# Fitting a minibinder to a helical face of septicolysin

This site on septicolysin from Ignatzschineria poses a mixed chemical problem. Its helices expose a strip of nonpolar residues among polar and charged ones, so a binder has to cover hydrocarbon without leaving the neighboring groups cut off from both water and bonding partners.

Target sequence: MNSITLGEALNNRADLQTKIAQLITRLGDNIKVQEGDAPALSPQTLKMELFAAIDALGALIERINKTNIATDFDERRKLSEALIERENLMKKRQVVQQMIDKASENSNRYSMSEIKFISVVNVEALSKEYDQLSKLWRELDNQIQAINWRTELL

Starting minibinder, 65 residues: SSMSKKEKKMVKKMKDILKALEKKQEELEAAIYSSGGSDSDEIFFLLVIVAYLIVIVKNYLRSNQ

Co-folded model of the target and the binder:
Amino acid sequence: MNSITLGEALNNRADLQTKIAQLITRLGDNIKVQEGDAPALSPQTLKMELFAAIDALGALIERINKTNIATDFDERRKLSEALIERENLMKKRQVVQQMIDKASENSNRYSMSEIKFISVVNVEALSKEYDQLSKLWRELDNQIQAINWRTELL
Amino acid sequence: SSMSKKEKKMVKKMKDILKALEKKQEELEAAIYSSGGSDSDEIFFLLVIVAYLIVIVKNYLRSNQ
């Protein structure tokens, strides 16, 4: 019986994703050789390793998804729901950051017509909103990480 | 046949692009481990694209050596 935590499974997923990307480049490097040479590694062996890694990644993702759906996050939410909420907080924070960046952009485009642009958003309020989103994200992420490391992968 | 000045400039440009792609690959590989889960699909998609771009640029450079 080889059980691993969800946290370990997520690291194994990252390992497989990195391996797949690396195998893609190695396979491409070994498709053609200079006339009279042999490839350093067999393309057939590299393809077999790549396809095995792809299959293993798919199987691991299925188990991770099943575990996320079945695992309680709190009294009202499953872990899968908390993960979506964390992603939404990150996306909202990115939107707020983009608004701050755009509003803080120096209008040093002194156009030939000397058109001045003004910001129609409150940067101070946006900065506070960014901080609140960051706090909520961190609190949620801390609890998710704790659950990941104590939850057995199904 | 000798390489033209234009061809030498293109090879240098492709070598610069390869270096940038390899740096991006390292950044994406690090990001995959720090994502914590839900956004790893987006990072993985980008990592695969970068891997294919590296192959394309290496093939160009190999053809011009």

The structures here were modeled, and every effect on binding is a prediction drawn from them, not a measurement.

The starting binder laid two helices on the site. The first met target Ala14, Asp15, Gln17 and Thr18, the second ran from target Gln17 to Asp29, and the connecting loop reached target Arg13. A script made each candidate by mutating the parent, the best design up to that point.

## Ile32 to Val

Shortening Ile32 to Val in the binder's first helix left predicted binding about the same. Isoleucine had rested against target Ala14 and Gln17, while valine, one carbon smaller, reached only Ala14. The lost contact apparently cost little, but with no gain the parent kept Ile32.

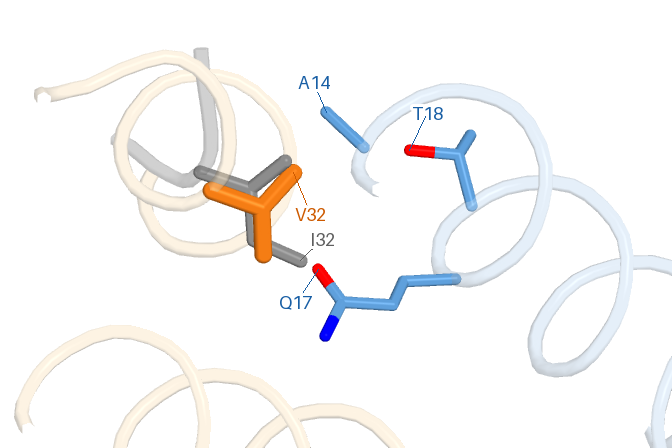
Binder Ile32 to Val beside target Ala14, Gln17 and Thr18, with the old side chain gray, the new one orange and target residues blue. Throughout, dashed lines are the polar contacts of just the one model drawn; only those that persist from model to model count as bonds in the text.

## Ala51 to Phe

With Ala51 changed to Phe in the second helix, the candidate scored far below the parent. The alanine methyl had nestled against target Ala21 and Ile24. A phenyl ring probably had no room there, although the mutant could not be placed reliably enough to read its contacts.

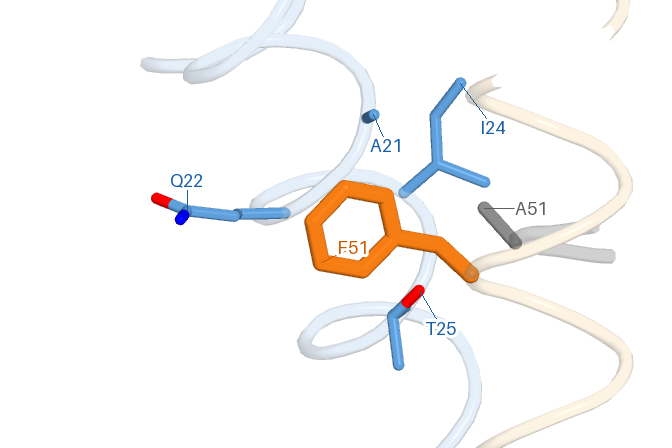
Binder Ala51 to Phe, with target Ala21, Gln22, Ile24 and Thr25.

## Ser38 to Ala and Ser40 to Met

Two loop mutations, Ser38 to Ala and Ser40 to Met, together weakened predicted binding. Ser38 had only grazed the target, whereas alanine lay against target Glu87. Methionine exchanged Ser40's hydrogen bond to target Arg13 for packing on the same residue. Removing hydroxyls among charged groups may have been costly, but neither mutation can be singled out.

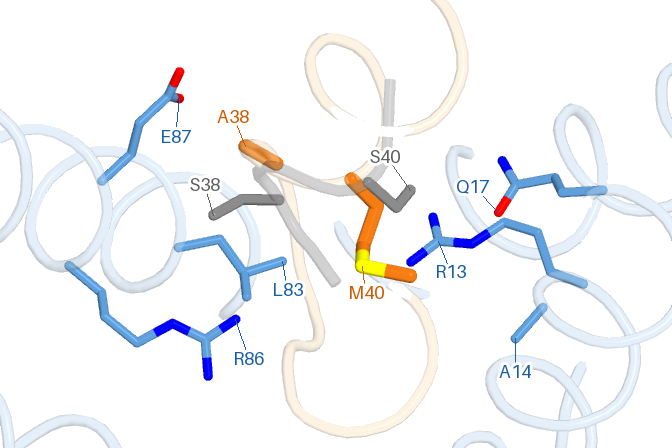
Binder Ser38 to Ala and Ser40 to Met, with target residues including Arg13, Arg86 and Glu87.

## Val55 to Phe

Predicted binding was much weaker when Val55, in the second helix, became Phe. Valine had covered target Thr25 and Gly28. The ring retained only Gly28, and binder Tyr52 lost contact with target Ile24, suggesting that the added bulk disturbed how the helix lay.

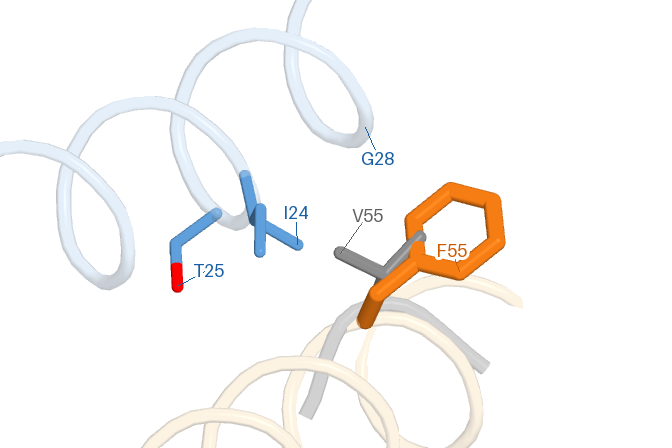
Binder Val55 to Phe near target Ile24, Thr25 and Gly28.

## Ser40 to Thr

The loop mutation Ser40 to Thr scored above the parent. Where serine had hydrogen-bonded to target Arg13, threonine bonded to target Gln17. Arg13 found new partners in the side chain of binder Ser35 and, through a backbone hydrogen bond, binder Ser38. Ser35 also gained a backbone bond with target Arg86. Threonine keeps the hydroxyl but adds a branch that restricts its conformations, which may have helped organize the loop. Thr40 was carried forward.

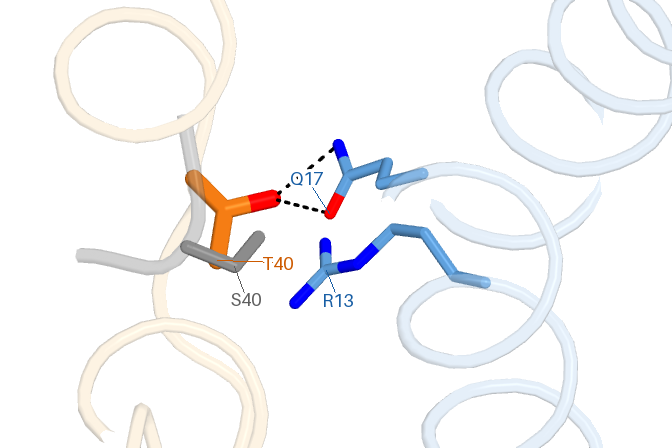
Binder Ser40 to Thr, with target Arg13 and Gln17.

## Glu29 to His and Val55 to Thr

Pairing Glu29 to His in the first helix with Val55 to Thr in the second made predicted binding far weaker. Histidine stayed against target Thr18 and added a hydrogen bond, while threonine still touched target Gly28. However, binder Ala51 and Tyr52 came off target Ile24, and binder Lys58 lost its salt bridge to target Asp29. These losses clustered around position 55, hinting that a hydroxyl suited it poorly, though the mutations were not tested separately.

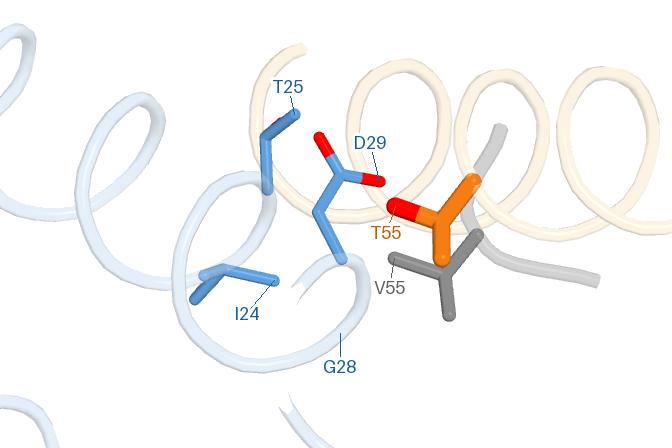
Binder Val55 to Thr among target Ile24, Thr25, Gly28 and Asp29.

## Ser38 to Glu

Changing loop residue Ser38 to Glu put the candidate far below the parent. In this parent, serine made a backbone hydrogen bond with target Arg13 and a side-chain bond to target Arg86. Glutamate found no lasting partner, and the bonds from binder Ser35 and Gly36 to these arginines disappeared. Binder Asp39 also ended up near target Glu87, so a rearranged loop and repulsion between acids may both have contributed.

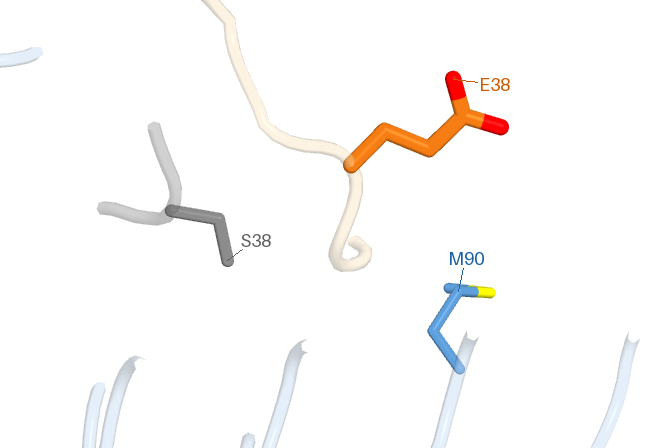
Binder Ser38 to Glu, with the old binder superimposed on the new pose and target Met90 drawn.

## Ser38 to Tyr

Mutating Ser38 to Tyr gave weaker predicted binding than the parent's. Tyrosine leaned on target Glu87 in place of serine's bonds to target Arg13 and Arg86. Binder Ser35 lost both arginines, and binder Ile32 left target Gln17. New hydrogen bonds from binder Gly37 and Thr40 to Arg13 apparently did not make up the difference.

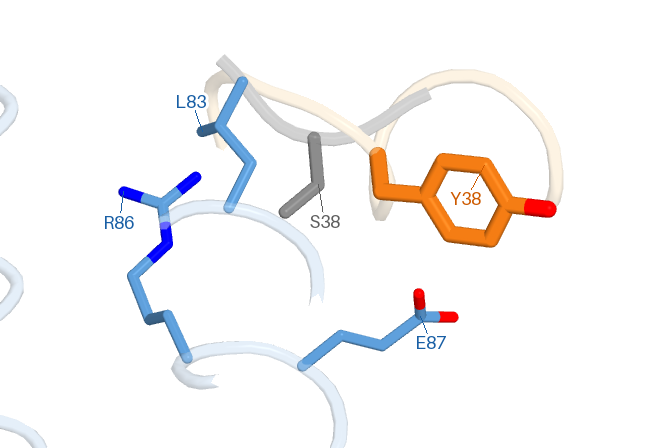
Binder Ser38 to Tyr beside target Leu83, Arg86 and Glu87.

## Ile32 to Leu

In the first helix, Ile32 to Leu strengthened predicted binding. Both isomers touched target Ala14 and Gln17, so the contacts do not explain the gain. Leucine branches farther from the backbone and generally suits a helix better, which may have helped. Leu32 joined Thr40 in the parent.

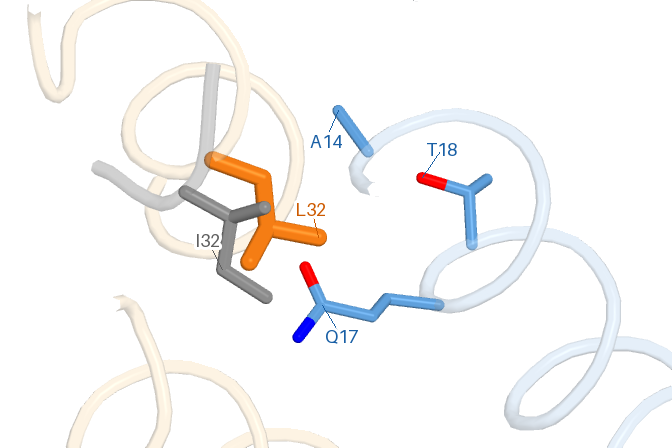
Binder Ile32 to Leu, with target Ala14, Gln17 and Thr18.

## Tyr33 to Lys

One residue along, Tyr33 to Lys scored below the parent. Tyrosine had lain across target Ala14 and Asp15 and hydrogen-bonded to the aspartate. Lysine could in principle pair with that acid, but it only brushed the two residues. A flexible charged chain seems to have been a poor substitute for the ring and its hydroxyl.

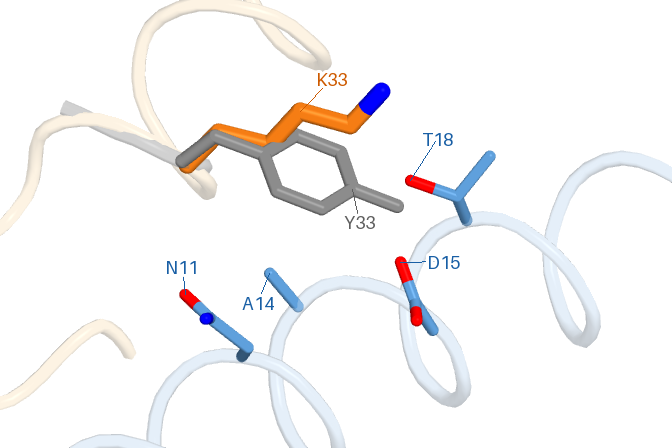
Binder Tyr33 to Lys near target Asn11, Ala14, Asp15 and Thr18.

## Tyr33 to Asn

When Tyr33 became Asn, predicted binding was again weaker. Asparagine made only glancing contact with target Ala14, keeping neither tyrosine's packing nor its bond to target Asp15. The amide can donate a hydrogen bond, but it was probably on too short a side chain to reach.

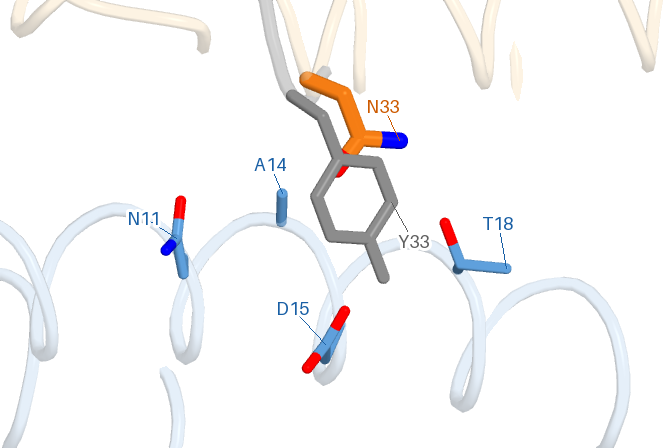
Binder Tyr33 to Asn near target Asn11, Ala14, Asp15 and Thr18.

## Lys58 to Tyr

The candidate carrying Lys58 to Tyr, toward the end of the second helix, scored far below the parent. Lysine had formed a salt bridge with target Asp29, whereas tyrosine merely rested against it. The likely cost was leaving the carboxylate beside a neutral ring instead of an opposite charge.

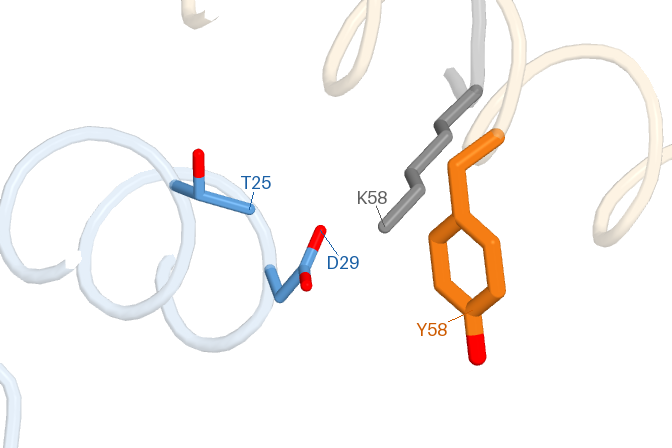
Binder Lys58 to Tyr, with target Thr25 and Asp29.

## Leu47 to Gln

Replacing Leu47 with Gln in the second helix weakened predicted binding. Leucine had covered target Ala21, while glutamine only skimmed it and nearby Gln17 and Thr18. A polar amide presumably made a poorer partner for the alanine methyl. Back in the loop, binder Ser35 also lost its hydrogen bond to target Arg13.

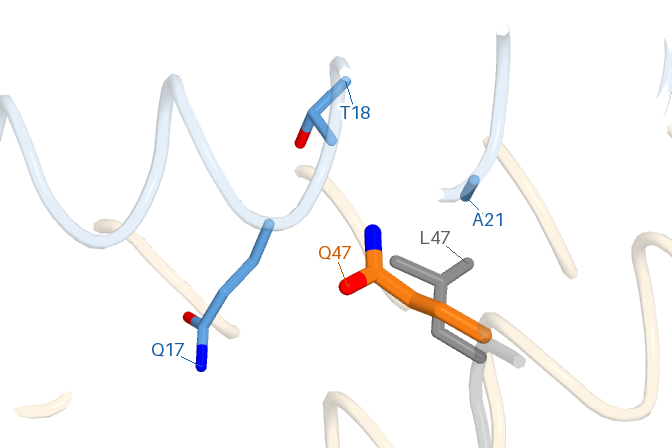
Binder Leu47 to Gln beside target Gln17, Thr18 and Ala21.

## Met3 to Leu and Tyr33 to Lys

Met3 to Leu, near the binder's N terminus, was combined with Tyr33 to Lys, and the pair scored below the parent. Neither residue at position 3 engaged the target consistently. Lysine again gave up tyrosine's hold on target Ala14 and Asp15, and since it had lowered the score on its own, it was the probable cause.

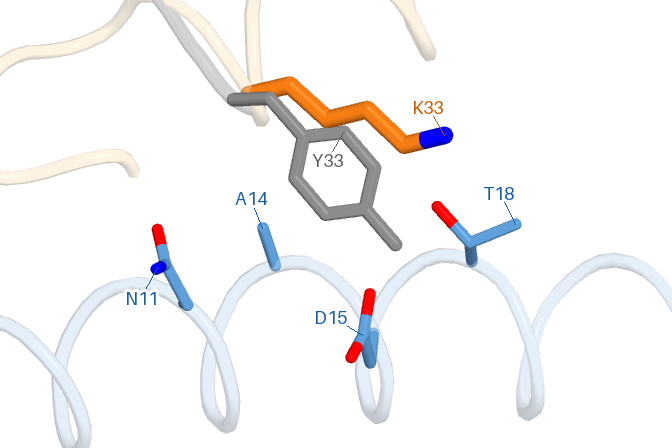
Binder Tyr33 to Lys in the double mutant, with target Asn11, Ala14, Asp15 and Thr18.

## Gly37 to Met

With Gly37 changed to Met in the loop, predicted binding was weaker. Glycine had made only faint contacts, and methionine gained a backbone hydrogen bond with target Arg13. Binder Tyr33 added a bond to the backbone of target Asp15, and binder Ser38 settled against target Leu83. Yet the hydrogen bonds from binder Ser35 to target Arg13 and from Ser38 to target Arg86 were lost. Glycine's backbone freedom may have been what let both serines reach their partners.

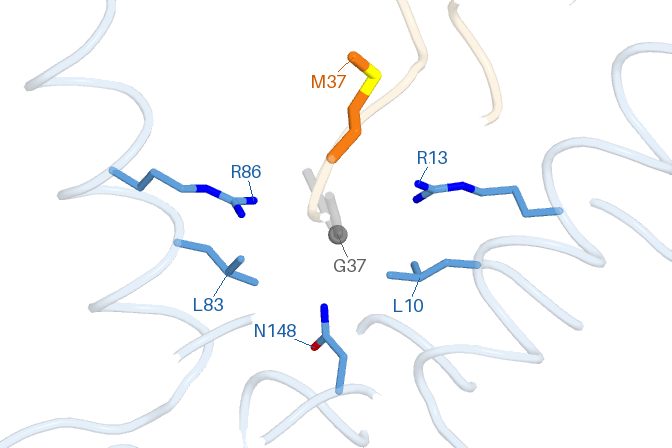
Binder Gly37 to Met among target Leu10, Arg13, Leu83, Arg86 and Asn148.

## Phe45 to Lys and Lys58 to Arg

Together, Phe45 to Lys and Lys58 to Arg in the second helix lifted the candidate above the parent. Position 45 had no persistent target contact before or after, and arginine preserved the salt bridge to target Asp29. Its guanidinium may have met the carboxylate more favorably, or lysine may have suited a position outside the interface. The contacts do not decide between these explanations, and both mutations were kept.

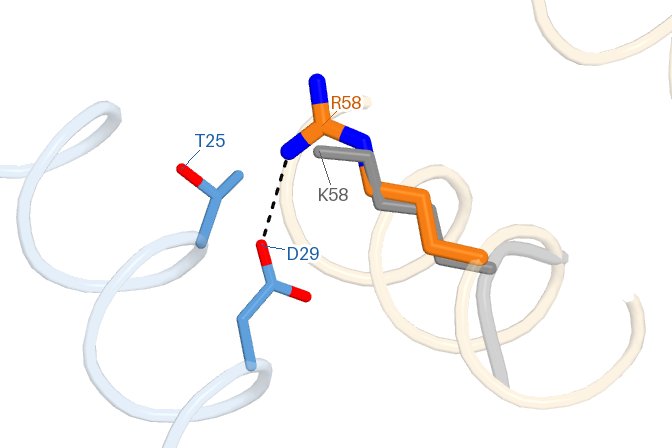
Binder Lys58 to Arg, with target Thr25 and Asp29.

## The resulting design and what the site favors

The best design carried Ile32 to Leu, Ser40 to Thr, Phe45 to Lys and Lys58 to Arg. It scored far above the start, and its interface was predicted with confidence.

Final sequence: SSMSKKEKKMVKKMKDILKALEKKQEELEAALYSSGGSDTDEIFKLLVIVAYLIVIVRNYLRSNQ

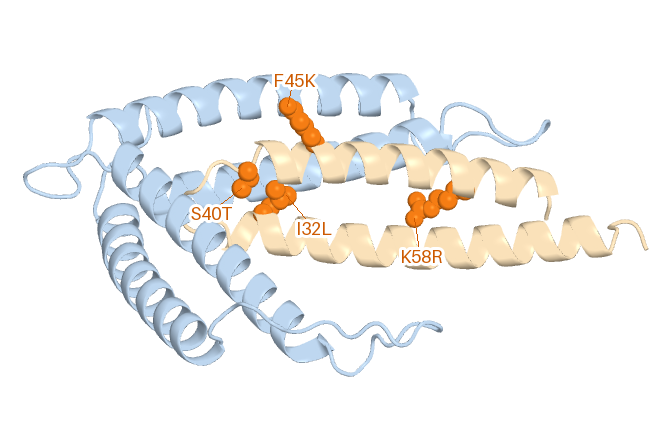
The whole final complex, with the target pale blue, the binder pale orange and side chains that differ from the start as orange spheres.

Along the binder's second helix, the predictions favor a closely fitted nonpolar face: Leu47 on target Ala21, a small Ala51 against target Ala21 and Ile24, and Val55 over target Thr25 and Gly28. Binder Phe44, Val48, Tyr52 and Ile54 completed that face but were never varied. Beyond it, a positive side chain at position 58 is preferred opposite target Asp29. Binder Arg62, also untested, hydrogen-bonded to the backbone of target Asp29 and Lys32.

On the first helix, the models prefer leucine at 32 against target Ala14 and Gln17, and tyrosine at 33, which offers target Asp15 both packing and a hydrogen bond. In the loop they favor glycine at 37, serine at 38 and threonine at 40. With binder Ser35 and Gly36, these small residues supported a hydrogen-bond network to target Arg13, Gln17, Arg86 and Gln145.

The predictions argue against aromatic bulk at binder positions 51 and 55, a polar amide at 47, lysine or asparagine at 33, a neutral ring at 58, and larger side chains at 37 or 38. They favor a binder that keeps the helix packing and the loop network intact together, since new contacts often failed to repay those lost nearby.